# Mutating a minibinder against a PaaX-like repressor domain

The target is a bacterial transcriptional repressor PaaX-like central Cas2-like domain-containing protein.

Target sequence: MKYSRLTYEVLKLLIEGTFQFATEIIEAGYLANKSQDFRERYELFKSYNPKTIKHRINEMTKLGLLEQIEDEYLLTKRGKLLYQKMDAFFLDLPKNIPWDGRFDILIFDIPQFRARERDFLRNILKRAGFLAFQKSVYVYPHATESEISKILDLFPDKQLVLLKRVISPQIAKSLIYRFKKNKTIK

Starting binder: GRRRRSGDDDERAAELEERLREIHQRIFSAAARAREDGDPGAQAEIERLIDEYLDVYAEYAKVR

The predicted pose of the binder on its target:
Amino acid sequence: MKYSRLTYEVLKLLIEGTFQFATEIIEAGYLANKSQDFRERYELFKSYNPKTIKHRINEMTKLGLLEQIEDEYLLTKRGKLLYQKMDAFFLDLPKNIPWDGRFDILIFDIPQFRARERDFLRNILKRAGFLAFQKSVYVYPHATESEISKILDLFPDKQLVLLKRVISPQIAKSLIYRFKKNKTIK
Amino acid sequence: GRRRRSGDDDERAAELEERLREIHQRIFSAAARAREDGDPGAQAEIERLIDEYLDVYAEYAKVR
């Protein structure tokens, strides 16, 4: 796994607008030591102490994900782009769904000279719980389009096609068994 | 992958794999037209081609 969860959670709080500046995140981390309710509201503060968070923010600044303007640390364009990739990588699709029998079918065509992007996409899909139907065809039982759009937005030039379809039980029997076994569907 | 027959199944499977590749190419040709032209018929064609893909895959699964 290439991506730091700590970096993702910091970027997430900045992107979502919960905090405008990274220095506010550091301060909130120290406040979270005083309040269990506040600490439990955010995965970042639940999982990491404020010294670790501060150290990571300094590293993110050295990497160009944040930039210092006066005494504040602001999210850069590079940081926003990394967040988009991480948000797709950490995608959390619904489980134990009351399934309507339809699959989200994702088909892609990424040329061989972009093999790193193709391998990254396959890794995201596998990690999210998609099952391979073919080399470039992945399926998931009916999920919300807002979650899958995180993947689609990484490839805006229509290298991915998404379609929702009932797949005949003859073809889908093995897929249905696997999704029931891993508790994606009831 | 379960084999049902050896030589005839291998030949039929190779035929169907080529058919699947052809349909895949046509899907993305249609997707390109939908992107460039906003062609309302291109989305319907994509959907028809995916349905065809699934039908061909059903045959492929029988001989694989």
């Amino acid at each position: 796994m290439k991506y730091s969860r700590l970096t993702y959670e910091v970027l997430k709080l900045l992107i979502e607008g919960t905090f405008q500046f990274a220095t506010e995140i550091i301060e909130a981390g120290y406040l979270a030591n005083k309040s269990q309710d506040f600490r439990e509201r955010y995965e970042l503060f639940k999982s990491y102490n404020p010294k670790t968070i501060k150290h990571r923010i300094n590293e993110m600044t050295k990497l160009g994900l944040l930039e210092q303007i006066e005494d504040e640390y602001l999210l850069t364009k590079r940081g926003k782009l990394l967040y988009q990739k991480m948000d797709a990588f950490f995608l959390d699709l619904p489980k134990n769904i009351p399934w309507d029998g339809r699959f989200d079918i994702l088909i892609f065509d990424i040329p061989q000279f972009r093999a790193r992007e193709r391998d990254f996409l396959r890794n995201i899909l596998k990690r999210a719980g998609f099952l391979a139907f073919q080399k470039s065809v992945y399926v998931y039982p009916h999920a919300t389009e807002s979650e899958i759009s995180k993947i689609l937005d990484l490839f805006p030039d229509k290298q991915l096609v998404l379609l929702k379809r009932v797949i005949s039980p003859q073809i889908a029997k093995s897929l249905i068994y696997r999704f029931k076994k891993n508790k994606t569907i009831k | 992958g379960r084999r049902r027959r050896s030589g005839d199944d291998d030949e039929r499977a190779a035929e169907l794999e080529e058919r699947l590749r052809e349909i895949h190419q046509r899907i993305f040709s249609a997707a390109a037209r939908a992107r460039e032209d906003g062609d309302p018929g291109a989305q319907a064609e994509i959907e028809r081609l995916i349905d065809e893909y699934l039908d061909v895959y059903a045959e492929y699964a029988k001989v694989r």

All structures here, and every gain, loss or tie in binding, are computed rather than measured.

## A34->P + L54->I

Binder A34, in helix 1, has no lasting target contact, while L54, in helix 2, rests against target I105 and F133. The prediction: probably a far worse binder than the start. The mutant cannot be placed reliably on the target. Proline may disrupt the helix, or isoleucine may fit poorly.

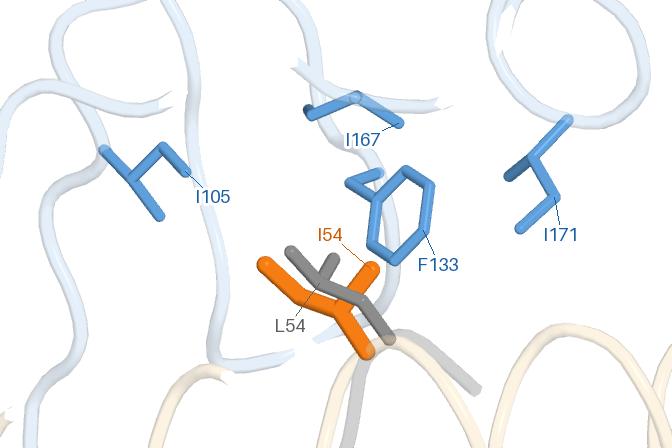
L54->I near target I105, F133, I167 and I171, with the old side chain gray, the new one orange and target residues blue. These views use one predicted model apiece and draw its polar contacts as dashes; a bond that most other predictions lack is treated as absent in the text.

## I27->L + D51->Q

Binder I27 grazes target I107 and V161, and D51 forms a salt bridge with target R165. The predicted effect on binding is strongly negative, and no trustworthy binding mode emerges. Neutral glutamine gives up the charge pairing, a plausible cause, though leucine may contribute.

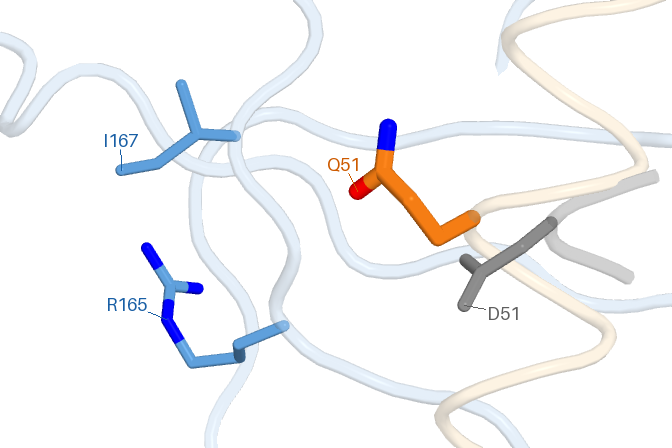
D51->Q beside target R165 and I167.

## F28->V + A34->S

Binder F28 nestles among target I107, F108, D109, Q159, L160 and V161, whereas A34 has no steady partner. The modelled complex is likely much looser than the starting one, and its arrangement is uncertain. Valine is probably too small to replace the ring.

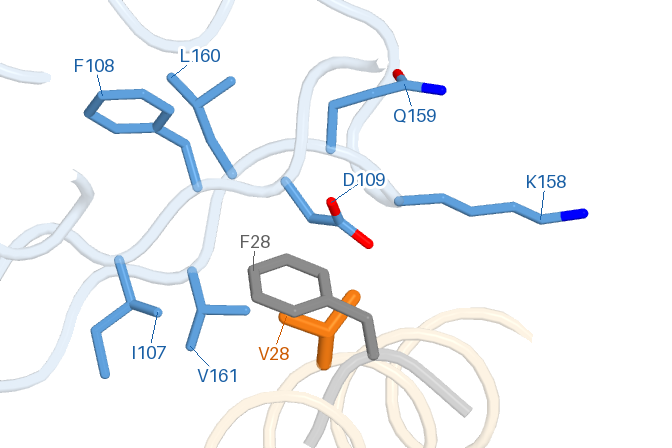
F28->V among target I107, F108, D109 and K158 to V161.

## H24->L + E47->K

Binder H24 hydrogen-bonds to the target's F108 backbone and touches D109. Binder E47 contacts target L163 and pairs with R165. With both mutations, binding is expected to weaken sharply, and no position on the target is convincing. Leucine's side chain cannot hydrogen-bond, and lysine may repel R165.

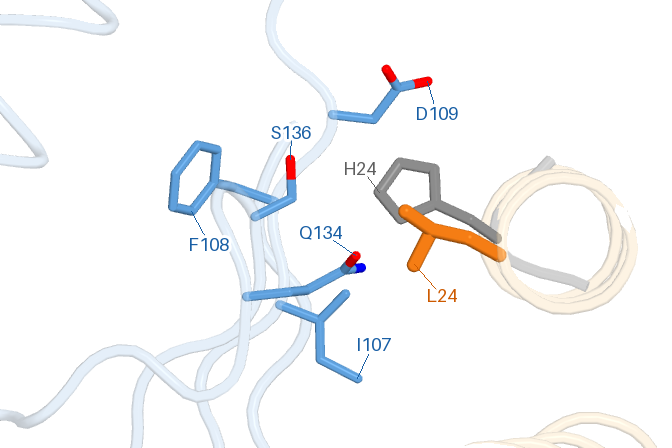
H24->L near target I107, F108, D109, Q134 and S136.

## I27->W + F28->I

These binder neighbors share target I107 and V161, with F28 making the fuller contact. This mutant is predicted to be a much poorer binder, with no dependable placement. Isoleucine lacks the ring's broad surface, and bulky tryptophan next door apparently does not compensate.

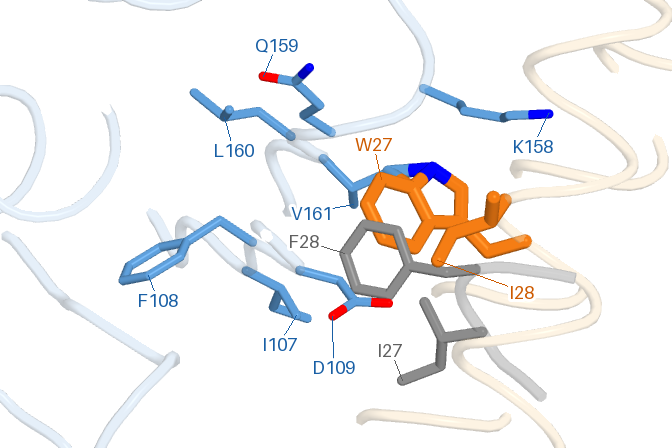
I27->W + F28->I facing target I107, F108, D109 and K158 to V161.

## F28->Y + E47->K

Binder F28 occupies the patch around target I107 and V161, and E47 pairs with target R165. The computed effect is heavily negative, leaving the binding mode unresolved. The added hydroxyl may not fit, but the charge reversal alone could explain this.

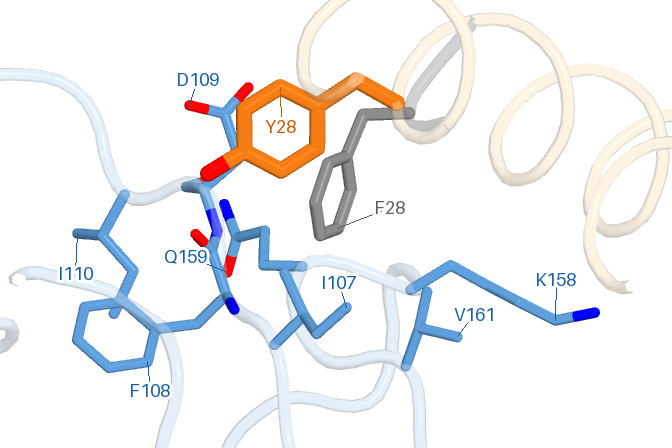
F28->Y, laid onto the earlier design's pose, near target I107 to I110, K158, Q159 and V161.

## A34->D + E47->N

Binder A34 makes no regular target contact, while E47 meets target L163 and R165. The predicted complex is far looser than the starting one. D34 finds no partner either, and N47 makes a backbone hydrogen bond with R165 in place of the salt bridge. Losing that charge pair may be costly.

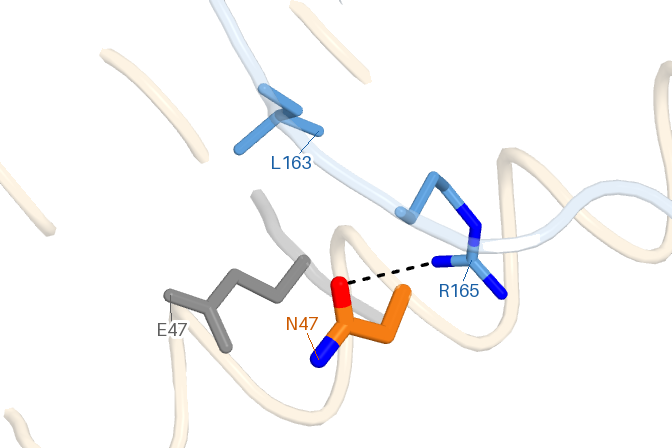
E47->N beside target L163 and R165.

## A61->V + K62->E

Near the end of binder helix 2, A61 has no stable contact and K62 just brushes target Q170. With these mutations, predicted binding improves, making this the best design so far.

V61 lightly touches target Q170 and I171, and E62 settles against Q170. Elsewhere, binder R35 gains a hydrogen bond to the target's P156 backbone. A snugger helix end may help, though neither mutation is tested alone.

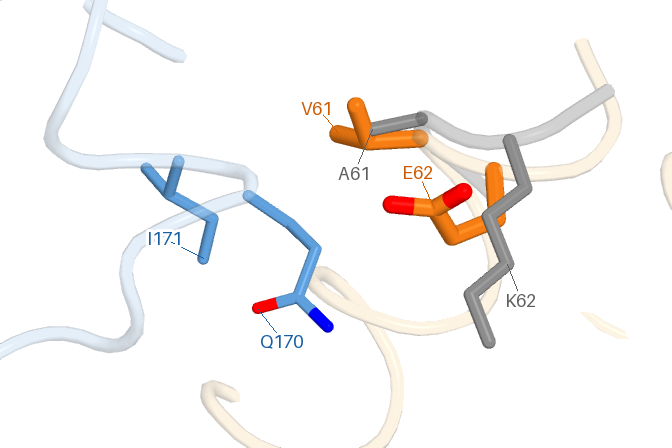
A61->V + K62->E next to target Q170 and I171.

## R35->W + Y57->F

Binder R35 bonds to the target's P156 backbone and lies against D157 and K158. Binder Y57 bonds to the target's F133 backbone and touches F133, Q134 and I171. The model suggests a far worse binder than the best design so far.

W35 retains only D157, while F57 keeps the packing without the hydrogen bond. Binder H24 also loses a hydrogen bond to target D109. These lost polar contacts may account for the drop.

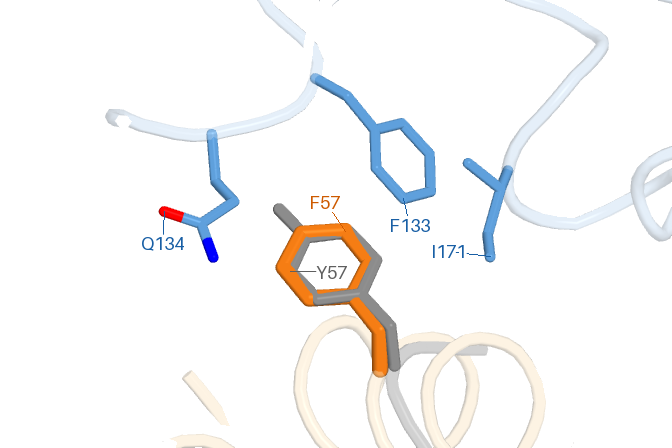
Y57->F against target F133, Q134 and I171.

## E47->D + E62->R

Binder E47 reaches target L163 and R165, and E62 leans on target Q170. The expected effect on binding is severely negative, with no credible docked arrangement. Aspartate keeps the charge but may be too short, and arginine could disturb the helix end.

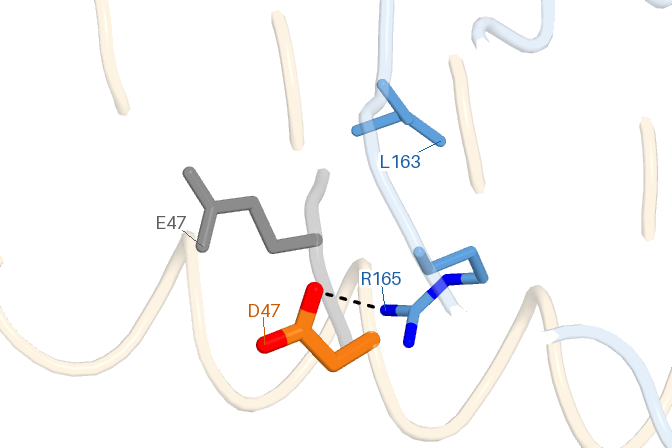
E47->D near target L163 and R165.

## A31->N + R35->W + Y57->F

Binder A31 only skims target K158 and V161, while R35 and Y57 hydrogen-bond to the target backbone at P156 and F133, respectively. The modelled complex is likely tighter than with the best design so far, so all three mutations carry forward.

N31 hydrogen-bonds to the backbone of target D157, K158 and L160, and presses against K158 and V161. W35 covers D157 and K158, and F57 keeps the old ring's packing. Binder E36 gains a salt bridge with target K158, while E47 loses touch with L163.

The other two mutations fared badly without A31->N, so asparagine makes the difference in this background. Its amide, both a donor and an acceptor, probably suits this exposed backbone.

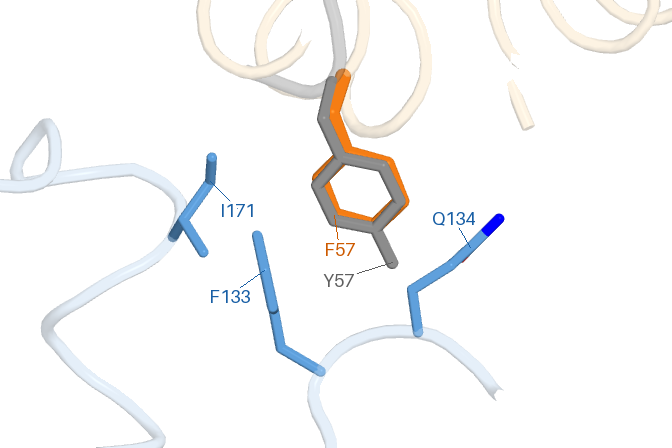
Y57->F alongside target F133, Q134 and I171.

## F28->E + I50->M

Binder F28 sits in its largely hydrophobic patch, and I50 contacts target I107 and L163. With these mutations, computed binding falls steeply below the best design so far, and the binder's placement becomes unreliable. Burying glutamate near target D109 is probably unfavorable; methionine's share is unknown.

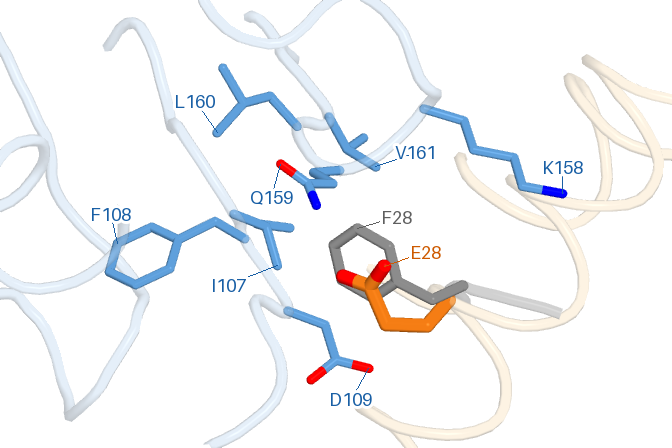
F28->E among target I107, F108, D109 and K158 to V161.

## F28->I + N31->K + W35->N

Along binder helix 1, F28 fills its patch, N31 bonds to the target backbone, and W35 covers target D157 and K158. The forecast is a much weaker binder than the best design so far.

I28 keeps only target F108, D109 and Q159, K31 touches just V161, and N35 has no steady contact. Binder E36 loses its salt bridge, and H24 shifts from target D109 to I107 and the F108 backbone. Binder E47 gains a backbone hydrogen bond with target R165, apparently too little to offset the losses.

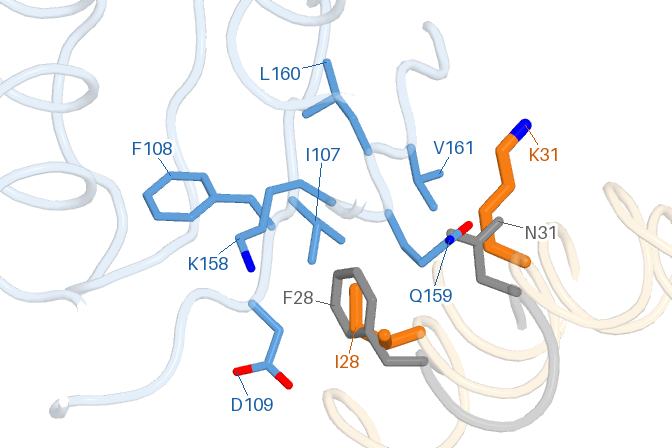
F28->I + N31->K facing target I107, F108, D109 and K158 to V161.

## D51->S + A58->I

Binder D51 pairs with target R165, and A58 lightly meets target S168 and I171. The predicted effect is strongly negative relative to the best design so far.

S51 has no lasting contact, and I58 lies against target F133. Binder H24 gains a bond to the target's F108 backbone, but E47 loses its salt bridge, F28 loses target Q159 and F57 loses target I171. The missing charge or the added bulk may shift the binder.

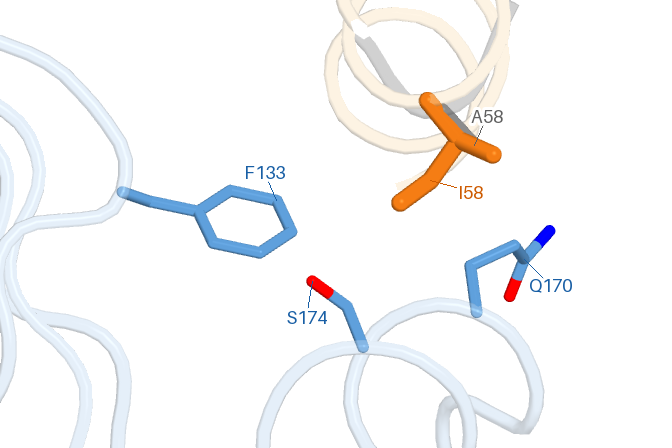
A58->I near target F133, Q170 and S174, with the old binder laid onto the new pose.

## I50->V + F57->Y

Binder I50 contacts target I107 and L163, and F57 contacts target F133, Q134 and I171. The computed complex is likely tighter than with the best design so far, and both mutations stay.

V50 keeps the same partners. Y57 gives up Q134 but restores the hydrogen bond to the F133 backbone, and binder A58 now rests on target Q170. The returning hydroxyl is a plausible reason, though valine may also help.

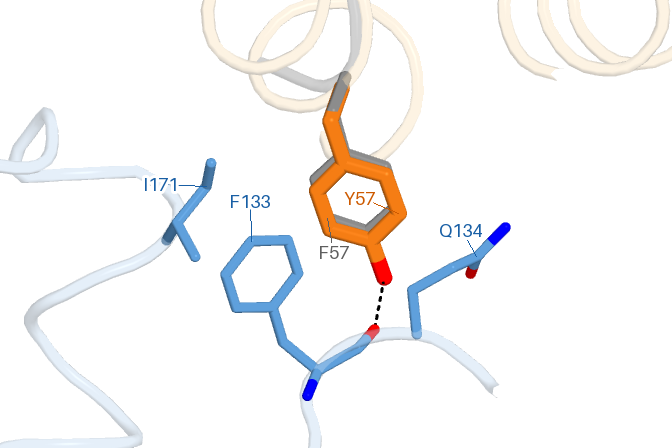
F57->Y beside target F133, Q134 and I171.

## What this target wants from a binder

That last mutant is the best overall, with a confidently modelled interface and far better predicted binding than the start. It carries A31->N + R35->W + I50->V + A61->V + K62->E.

Final binder: GRRRRSGDDDERAAELEERLREIHQRIFSANARAWEDGDPGAQAEIERLVDEYLDVYAEYVEVR

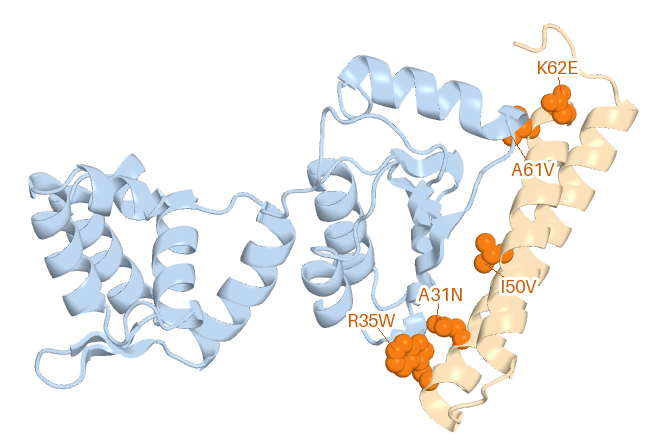
The whole final complex, with the target pale blue, the binder pale orange and side chains that differ from the start as orange spheres.

On binder helix 1, the predictions favor phenylalanine at 28 against target I107 and V161, and asparagine at 31 for the backbone around target K158. H24 and E36 supply polar contacts to target D109 and K158. Tryptophan at 35 is supported only alongside N31.

On helix 2, they favor acidic E47 and D51 facing target R165, a compact hydrophobic residue at 50, and L54 and Y57 against target F133. Binder Y53 covers target V137, and small A58 fits beside target Q170 and I171, with V61 and E62 favored as a pair.

Avoid replacing binder F28, removing or shortening the acids facing target R165, or putting proline within a helix. Every such mutant is predicted to bind far worse, although each also carries another mutation that may share the blame.